# Side-chain edits to a minibinder against a bacterial CBS domain-containing protein

The site on this bacterial CBS domain-containing protein posed a problem of mixed chemistry. Its helices displayed aliphatic and aromatic side chains among polar and charged groups, so a binder had to cover nonpolar surface while leaving those groups either water or a suitable partner.

Target sequence: MQEGPNMKANEIMTKDVLSVDENISVKEAVQIMAKHNVGALIVQTPKPTFGIFTQGDLVARVIAEGKDLEKTKIKDVMTETVQCAQAEDSIDELTKIMYEQNVRYLPVMDGRKLVGIISTTDLFRLTFRAAEGYQEEVI

Starting minibinder, 91 residues: SDAEEAAEALLQEMKEILQVIVRESKKPLPFVLDKAELEQLISRMEALIRTIEEAMKSPKSAVENLLSIHKKFVRLELEVIIFFLRDMREQ

Predicted structure:
């Protein structure tokens, strides 16, 4: 079975995307991230779009700017213009987007619908599994 | 402080990621993959970790450099992924 560079985002992604209300505090968001062992949250907004809040956003927009975690709402520090992959994007296209945008998390869309999220950890697990499972008899 | 706690958490995540990569690098590699190239990527990631560890001895310095160092580390993570993808492309 061919798994290599032709794998698509919808075959790689994590389907269980954690989402939160835009009005929670940064402290609440960090607690949710720690509890679920995730580095990114999708942020639900009243608009037809969504935001994302990552550990990188925590560092860059909260900690580095000296904002109070309890008093700051996630909507004020989230990424609103979210770089996304499409469900049919190849692993090469995903890696290129992540490298050029310097991001560890990439939401996956199927048309206008959010269907999952991809992390660098997902890509690592895929590449390590392929290398470990390689056998001469696969040919 | 919150800044120090965030920096420590990020550093720990970077160390855990590198630990996984190092463990995989000690396994036999397919012939098409150059182990010396992987070892150089790992060395660069280790150097970034050491830089942030030194910066954390001064909390203000750690915060100032944290974003830049993290961005470089993420780029190296992706370079390791690209390295291993060469084997998948050869199949």
């Amino acid at each position: 079975m061919q798994e290599g560079p032709n794998m698509k985002a919808n075959e790689i992604m994590t389907k269980d995307v954690l989402s939160v209300d835009e009005n929670i505090s940064v402290k609440e968001a960090v607690q949710i991230m720690a509890k679920h062992n995730v580095g990114a949250l999708i942020v639900q907004t009243p608009k037809p779009t969504f935001g994302i809040f990552t550990q990188g956003d925590l560092v860059a927009r909260v900690i580095a700017e000296g904002k109070d975690l309890e008093k700051t709402k996630i909507k004020d520090v989230m990424t609103e213009t979210v770089q996304c992959a499409q469900a049919e994007d190849s692993i090469d296209e995903l890696t290129k987007i992540m490298y050029e945008q310097n991001v560890r998390y990439l939401p996956v869309m199927d048309g206008r619908k959010l269907v999952g999220i991809i992390s660098t950890t997902d890509l690592f697990r895929l590449t390590f599994r392929a290398a470990e499972g390689y056998q001469e008899e696969v040919i | 402080s919150d800044a120090e706690e965030a920096a420590e958490a990020l550093l720990q995540e970077m160390k855990e990621i590198l630990q996984v990569i190092v463990r995989e690098s000690k396994k036999p590699l397919p012939f098409v993959l150059d182990k010396a190239e992987l070892e150089q990527l790992i060395s660069r990631m280790e150097a970034l970790i050491r830089t942030i560890e030194e910066a954390m001895k001064s909390p203000k310095s750690a915060v100032e450099n944290l974003l830049s160092i993290h961005k470089k580390f993420v780029r190296l993570e992706l370079e390791v992924i690209i390295f291993f993808l060469r084997d998948m492309r050869e199949q």

All structures and effects on binding described here were inferred by computation, and none was measured. The binder met the target through its first and third helices. Each design was made by editing the working design, meaning the best one up to that point.

## Helix 3 and the ends of helix 1

Design 1 changed binder Ala6 to Asp and Arg75 to Lys, and was expected to enhance affinity greatly. In helix 3, Arg75 had rested against target Tyr99. Lys75 kept that contact, hydrogen-bonded to the tyrosine's backbone and reached target Asn102. In helix 1, Ala6 had packed against target Ile63, whereas Asp6 only grazed it. The shorter lysine may have placed its charge better for a backbone carbonyl, although the two edits were not tested separately. This became the working design.

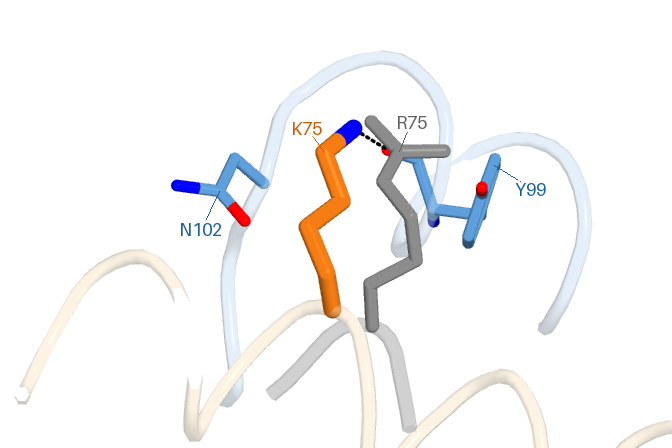
Binder Arg75 to Lys beside target Tyr99 and Asn102, with the old side chain gray, the new one orange and target residues blue. Dashes in these pictures mark polar contacts in a single prediction; the description keeps to bonds found in a majority of the models.

Design 2, with Leu67 to Ile, Leu78 to Ile and Ile82 to Met in helix 3, ranked lower. Ile67 still met target Val59 and Ala64 but lost Ala60. Ile78 retained target Met98, Tyr99 and Thr120, and Met82 added target Thr95 to its contact with Tyr99. Isoleucine branches nearer the backbone than leucine and may have fitted less well, but no single edit could be blamed. None was kept.

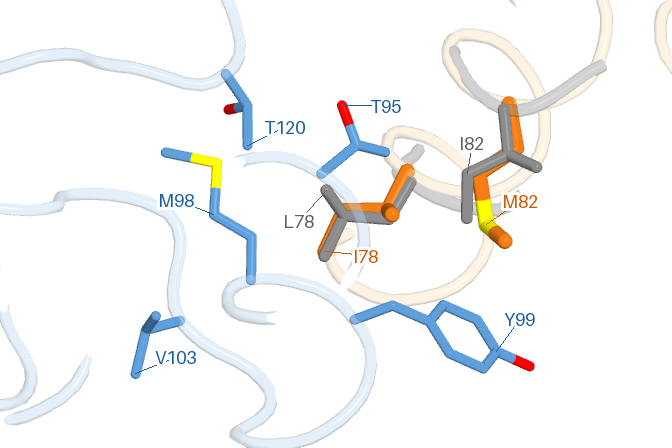
Binder Leu78 to Ile and Ile82 to Met, with target Thr95, Met98, Tyr99 and Thr120.

Design 3 combined Glu5 to Arg, Asp6 back to Ala and Pro28 to Arg, and was more likely to bind, by the model. Pro28, at the end of helix 1, had lacked a stable partner. Arg28 lay against target Phe128, hydrogen-bonded to its backbone and formed a salt bridge with target Glu132. Binder position 5 made no lasting contact with either side chain, and position 6 remained marginal. The arginine at 28 offered the most visible explanation, though its contribution was not isolated. All three edits joined Lys75 in the working design.

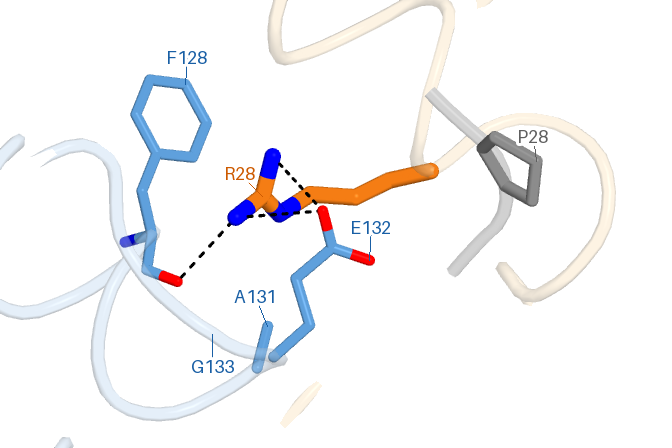
Binder Pro28 to Arg, with target Phe128, Ala131 and Glu132.

## Helix 1 and the middle of helix 3

Design 4 shortened two helix 1 side chains, Glu13 to Asp and Ile17 to Val, and its rank was essentially unchanged. Glu13 had hydrogen-bonded to target Gln55, which Asp13 scarcely reached, and Val17 lost the contact with target Ile139. Neither interaction appeared to contribute much. As with every design that only matched the working design, the edits were not carried forward.

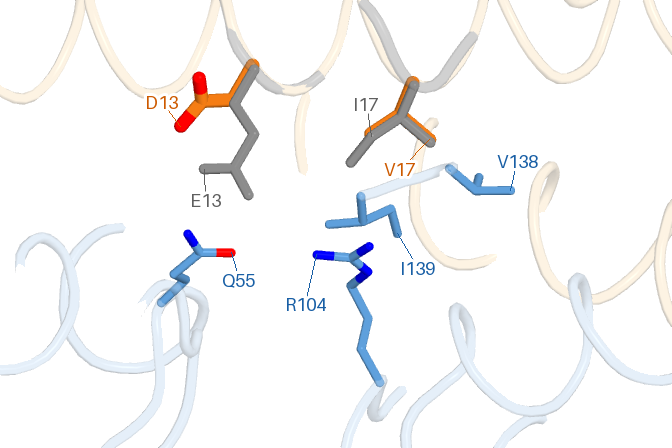
Binder Ile17 to Val and Glu13 to Asp, with target Gln55, Arg104 and Ile139.

In design 5, Arg28 to Lys, Val74 to Ile and Glu79 to Arg were together predicted to be harmless. Lys28 only brushed target Phe128, without the arginine's hydrogen bond or salt bridge, which cast doubt on the importance of those bonds. Ile74 touched target Asn102 and Arg104 as valine had. Binder position 79 stayed at the fringe of target Tyr99, perhaps explaining why a charge reversal was tolerated.

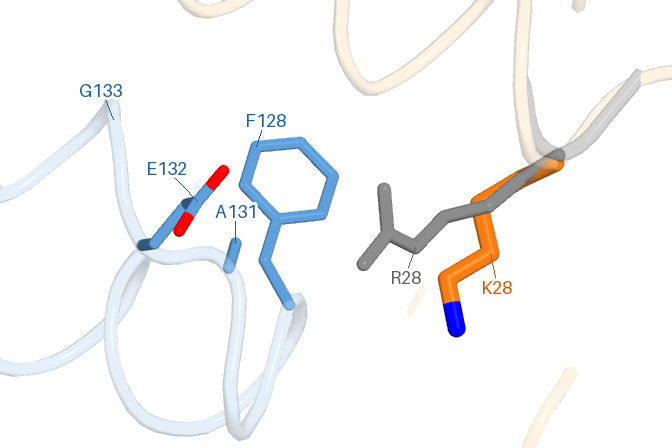
Binder Arg28 to Lys, with target Phe128, Ala131 and Glu132.

Design 6 carried Glu24 to Asn, Leu33 to Pro and Glu77 to Gln, and was about as likely to bind as the working design, by the model. Glu77, in the middle of helix 3, had formed a salt bridge with target Arg104 and a hydrogen bond with target Thr120. Neutral Gln77 hydrogen-bonded to both, suggesting that the charge was dispensable. Asn24 stayed on target Phe128 and added Tyr134, while binder position 33, in a loop, had no steady contact before or after.

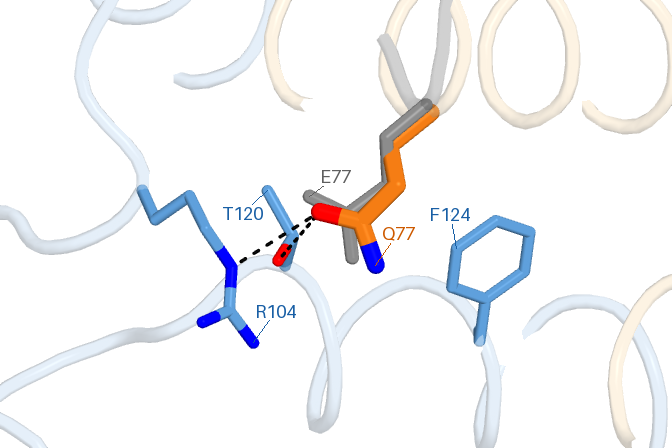
Binder Glu77 to Gln, with target Arg104, Thr120 and Phe124.

Design 7 introduced Ile21 to Ala, Glu24 to His and Glu77 to Met, with little expected effect on affinity. Met77 gave up the glutamate's polar bonds altogether and retained only target Phe124. Ala21 still touched that ring, and His24 reached it as well as target Phe128. Nonpolar contact around these rings may have offset the lost bonds, or the bonds may have been worth little more than the hydration they displaced.

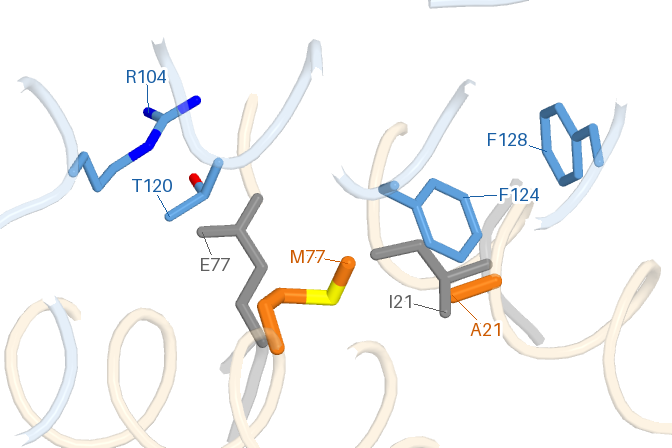
Binder Glu77 to Met and Ile21 to Ala, with target Arg104, Thr120, Phe124 and Phe128.

With Glu13 to Ser and His70 to Tyr, design 8 ranked about level with the working design. His70 in helix 3 had touched only target Val59. The larger tyrosine also reached target Gln55, Gly56 and Arg104 and hydrogen-bonded to the glycine's backbone, while Ser13 lost the bond to target Gln55. The wider footprint thus brought no net predicted benefit in this pairing.

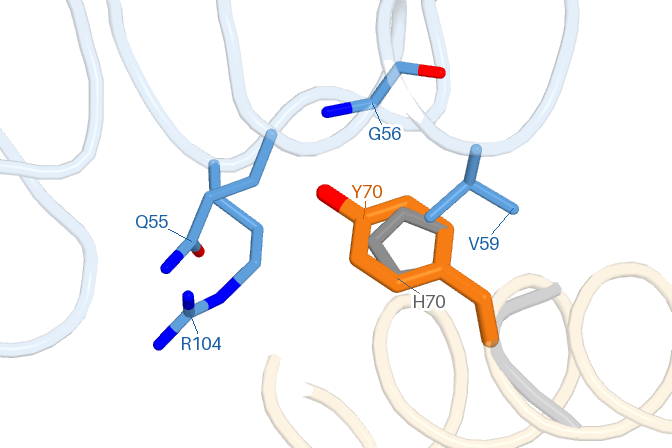
Binder His70 to Tyr, with target Gln55, Gly56, Val59 and Arg104.

## The C-terminal turns of helix 3

Design 9 changed Ala3 to Ser and Ile81 to Leu, a pair predicted to be harmless. Leu81 kept the isoleucine's contacts with target Leu123 and Phe124 and exchanged target Thr120 for Thr95, so this hydrophobic patch seemed to accept either shape. Ser3, near the binder's N terminus, remained as peripheral as the alanine.

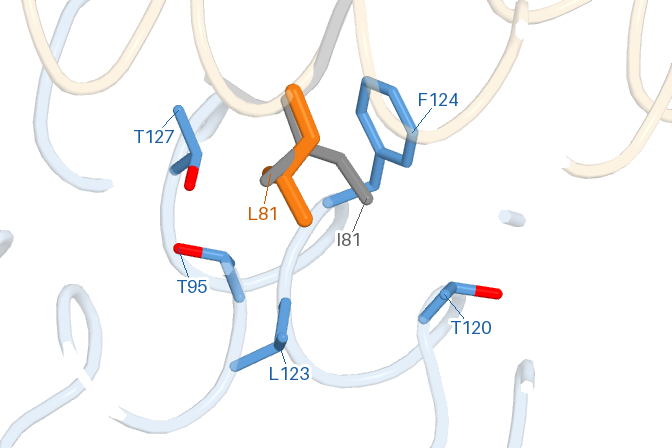
Binder Ile81 to Leu, with target Thr95, Thr120, Leu123 and Phe124.

Design 10 paired Glu77 to Ser with Ile81 to Arg and left expected affinity about the same. Ser77 kept only target Phe124. Arg81 still lay against target Leu123 and Phe124, and it added hydrogen bonds to target Thr95 and Thr127 and a salt bridge to target Glu3. Its aliphatic stem probably stood in for isoleucine while its charged tip found polar partners.

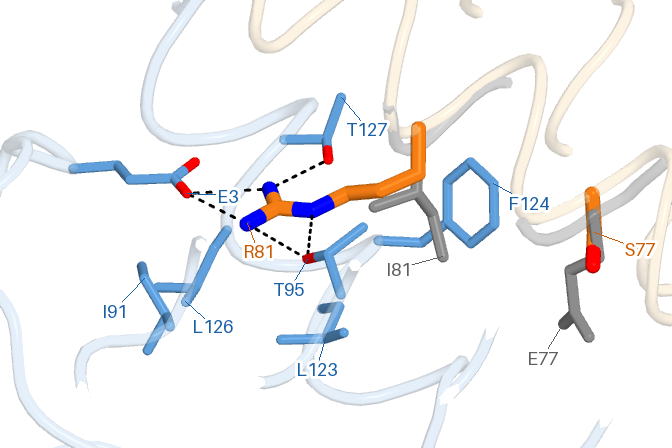
Binder Ile81 to Arg and Glu77 to Ser, with target Glu3, Thr95, Leu123, Phe124 and Thr127.

In design 11, Leu10 to Ala and Phe84 to Val were expected to reduce affinity. Leu10 in helix 1 had covered target Gln55 and Leu58, whereas alanine only skimmed the former. Val84 still met target Thr127 and Phe128, but with a much smaller side chain, and binder Arg28 shifted toward target Ala131. Loss of hydrophobic bulk at either edited position, or both, was a plausible cause. The edits were discarded.

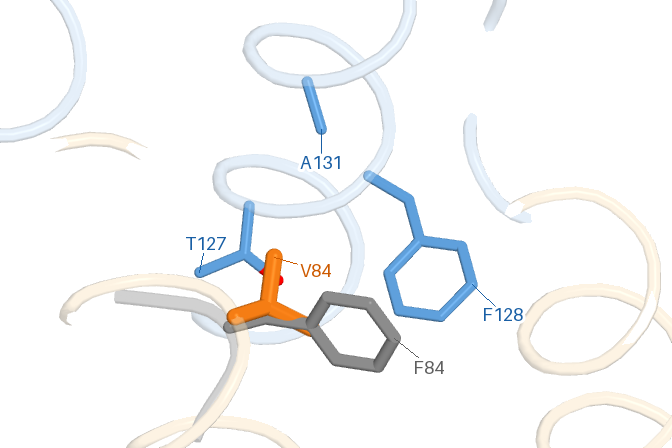
Binder Phe84 to Val, with target Thr127, Phe128 and Ala131.

Design 12, bearing Ile17 to Ser and Leu85 to Met, ranked neither clearly higher nor lower. Met85 preserved the leucine's contacts with target Ile91 and Thr127, though not Thr95, consistent with one flexible nonpolar chain being an adequate substitute. Ser17 let go of target Ile139, again suggesting that this contact mattered little.

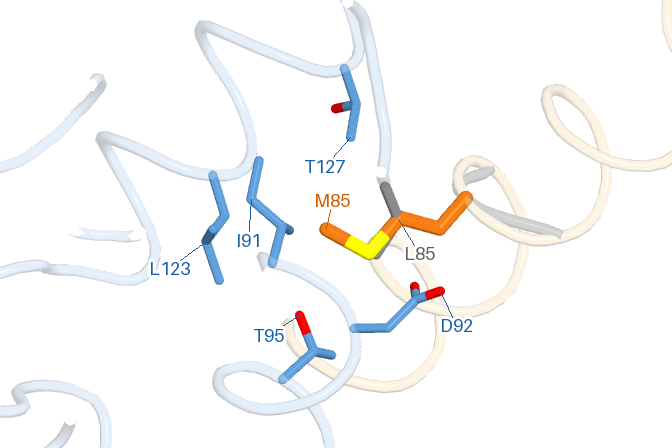
Binder Leu85 to Met, with target Ile91, Thr95 and Thr127.

## The N-terminal turns of helix 3 and the face of helix 1

Design 13 changed binder Lys27 to Arg and Leu66 to Gln, and was far less likely to bind, by the model. The complex could not be modelled with confidence, so no new contacts could be assigned. In the working design, Leu66 had sat against target Val59 and Ile63, while binder Lys27 had no stable partner. A polar amide facing that aliphatic patch was therefore the likelier cause. Neither edit was retained.

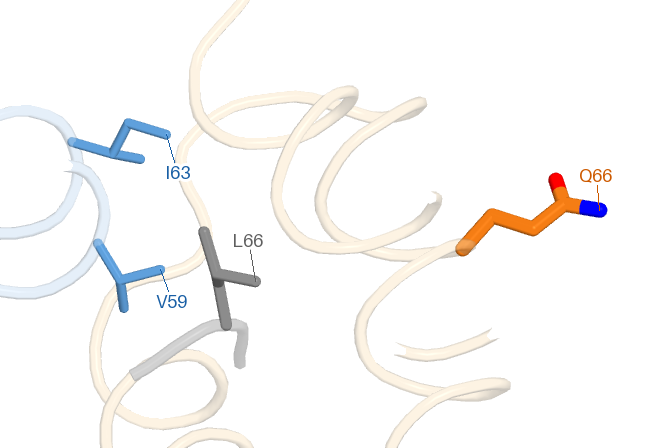
Binder Leu66 to Gln, superimposed on the working design's pose, with target Val59 and Ile63.

Design 14 combined Glu16 to Asp, Leu66 to Tyr and Phe84 to Leu, a set predicted to be harmful. Tyr66 stayed on target Val59 and hydrogen-bonded to its backbone, but lost target Ile63. Binder Leu10 also lost target Leu58. Leu84 kept target Thr127 and Phe128, and binder position 16 had no persistent contact in either form. The flat, bulky tyrosine may have suited the patch less well than leucine, and the working design stood.

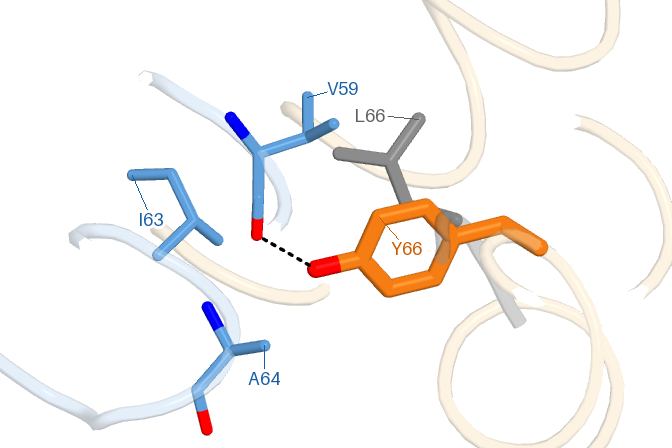
Binder Leu66 to Tyr, with target Val59, Ile63 and Ala64.

For design 15, with Glu24 to Asp and Phe84 to Leu, no appreciable change in affinity was expected. Asp24 remained on target Phe128, and Leu84 kept target Thr127 while trading Phe128 for Phe124. Leucine apparently supplied enough nonpolar bulk at binder position 84, which pointed further toward Tyr66 as the liability in design 14.

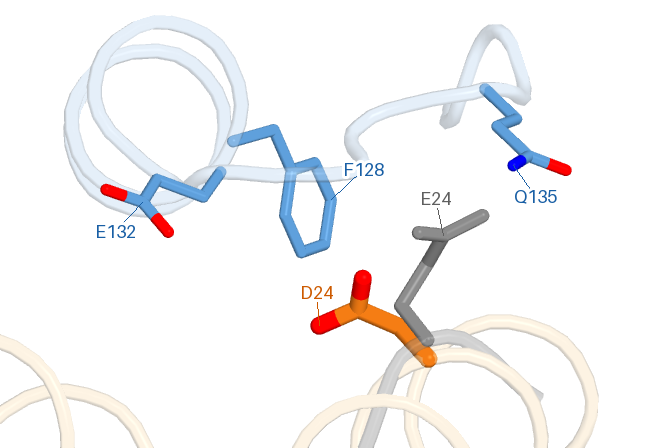
Binder Glu24 to Asp, with target Phe128, Glu132 and Gln135.

Design 16 carried Ala6 to Val, Glu13 to Ser and Glu77 to Met, and ranked alongside the working design. Val6 settled against target Leu58 and Ile63, where alanine had made little contact. Ser13 lost target Gln55, and Met77 lost target Arg104 and Thr120 while keeping Phe124. These polar bonds again seemed dispensable, although the valine's added contact could have masked a cost.

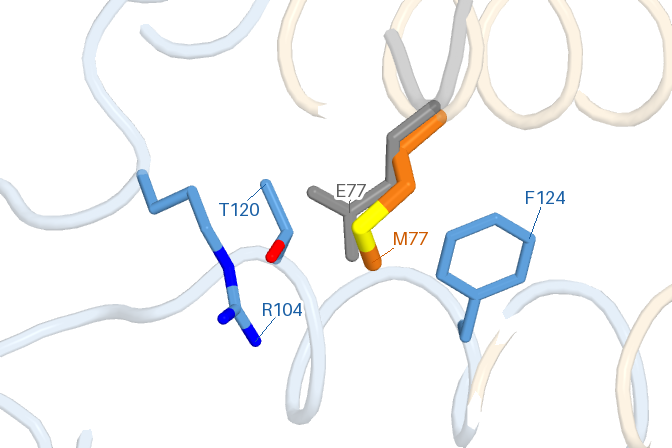
Binder Glu77 to Met, with target Arg104, Thr120 and Phe124.

In design 17, the binder edits Glu13 to Asp, Arg28 to Lys and Val63 to Ile were predicted to be neither helpful nor harmful. The longer side chain at binder position 63 turned a glancing contact with target Ile63 into a firmer one. Asp13 hardly reached target Gln55, and Lys28 lay against target Phe128 and Ala131 without the arginine's polar bonds. These changes were presumably small or offsetting.

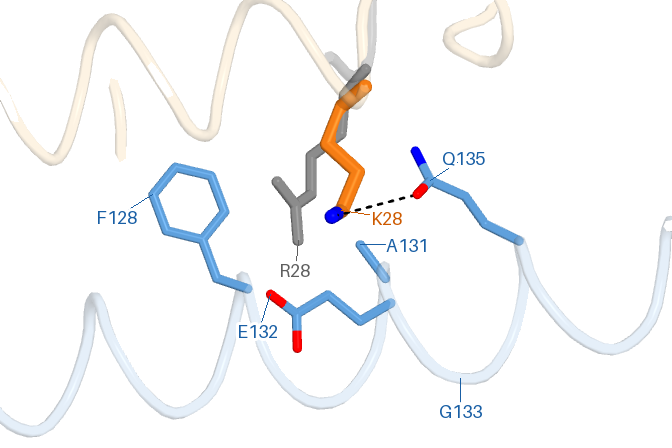
Binder Arg28 to Lys, with target Phe128, Ala131, Glu132 and Gln135.

Design 18 changed Leu66 to Asp and Ile82 to Met, and ranked far lower. No reliable binding pose emerged. Leu66 had covered target Val59 and Ile63, and Ile82 had met target Thr95 and Tyr99. Because Met82 had been compatible with a defined pose in design 2, the aspartate was the stronger suspect: a carboxylate against aliphatic side chains sheds water without gaining a partner. The edits were not kept.

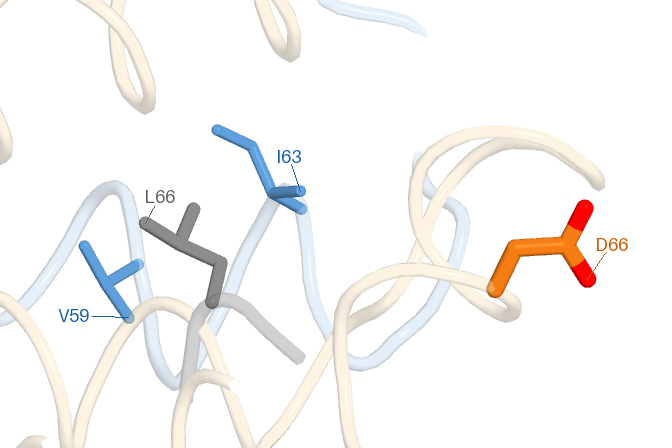
Binder Leu66 to Asp, superimposed on the working design's pose, with target Val59 and Ile63.

## The whole interface

Design 3 was the best overall. It differed from the start by Glu5 to Arg, Pro28 to Arg and Arg75 to Lys, ranked far higher, and had a confidently predicted interface.

Final sequence: SDAERAAEALLQEMKEILQVIVRESKKRLPFVLDKAELEQLISRMEALIRTIEEAMKSPKSAVENLLSIHKKFVKLELEVIIFFLRDMREQ

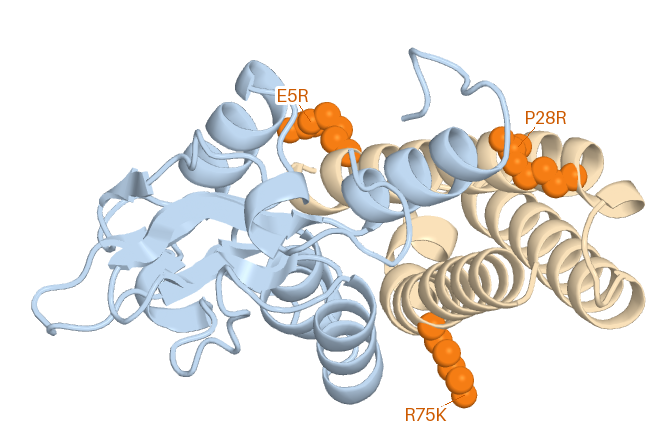
The final complex, with the target pale blue, the binder pale orange and side chains that differ from the start as orange spheres.

The predictions favored a largely nonpolar face along binder helix 3. Leu66 and Leu67 covered the target patch of Val59, Ala60, Ile63 and Ala64. Further along, binder Leu78, Ile81, Ile82, Phe84 and Leu85 spanned the target helices bearing Tyr99 and Phe124. Leucine at binder position 66 was the clearest preference, since every design that replaced it ranked lower, although each also carried other edits. On helix 1, the favored design had Leu10 against target Leu58 and Arg28 beside target Phe128, where lysine was also tolerated. Binder Lys75 accompanied the large predicted gain.

Other binder positions were permissive. Position 77 accepted Gln, Met or Ser, position 81 accepted Leu or Arg, position 85 accepted Met, and positions 13, 17 and 24 tolerated varied side chains. Extra contacts alone did not ensure a higher rank. The predictions argued most strongly against polar or charged residues at position 66, and more tentatively against tyrosine there, against shrinking Leu10 and Phe84 together, and against combining isoleucines at 67 and 78 with methionine at 82.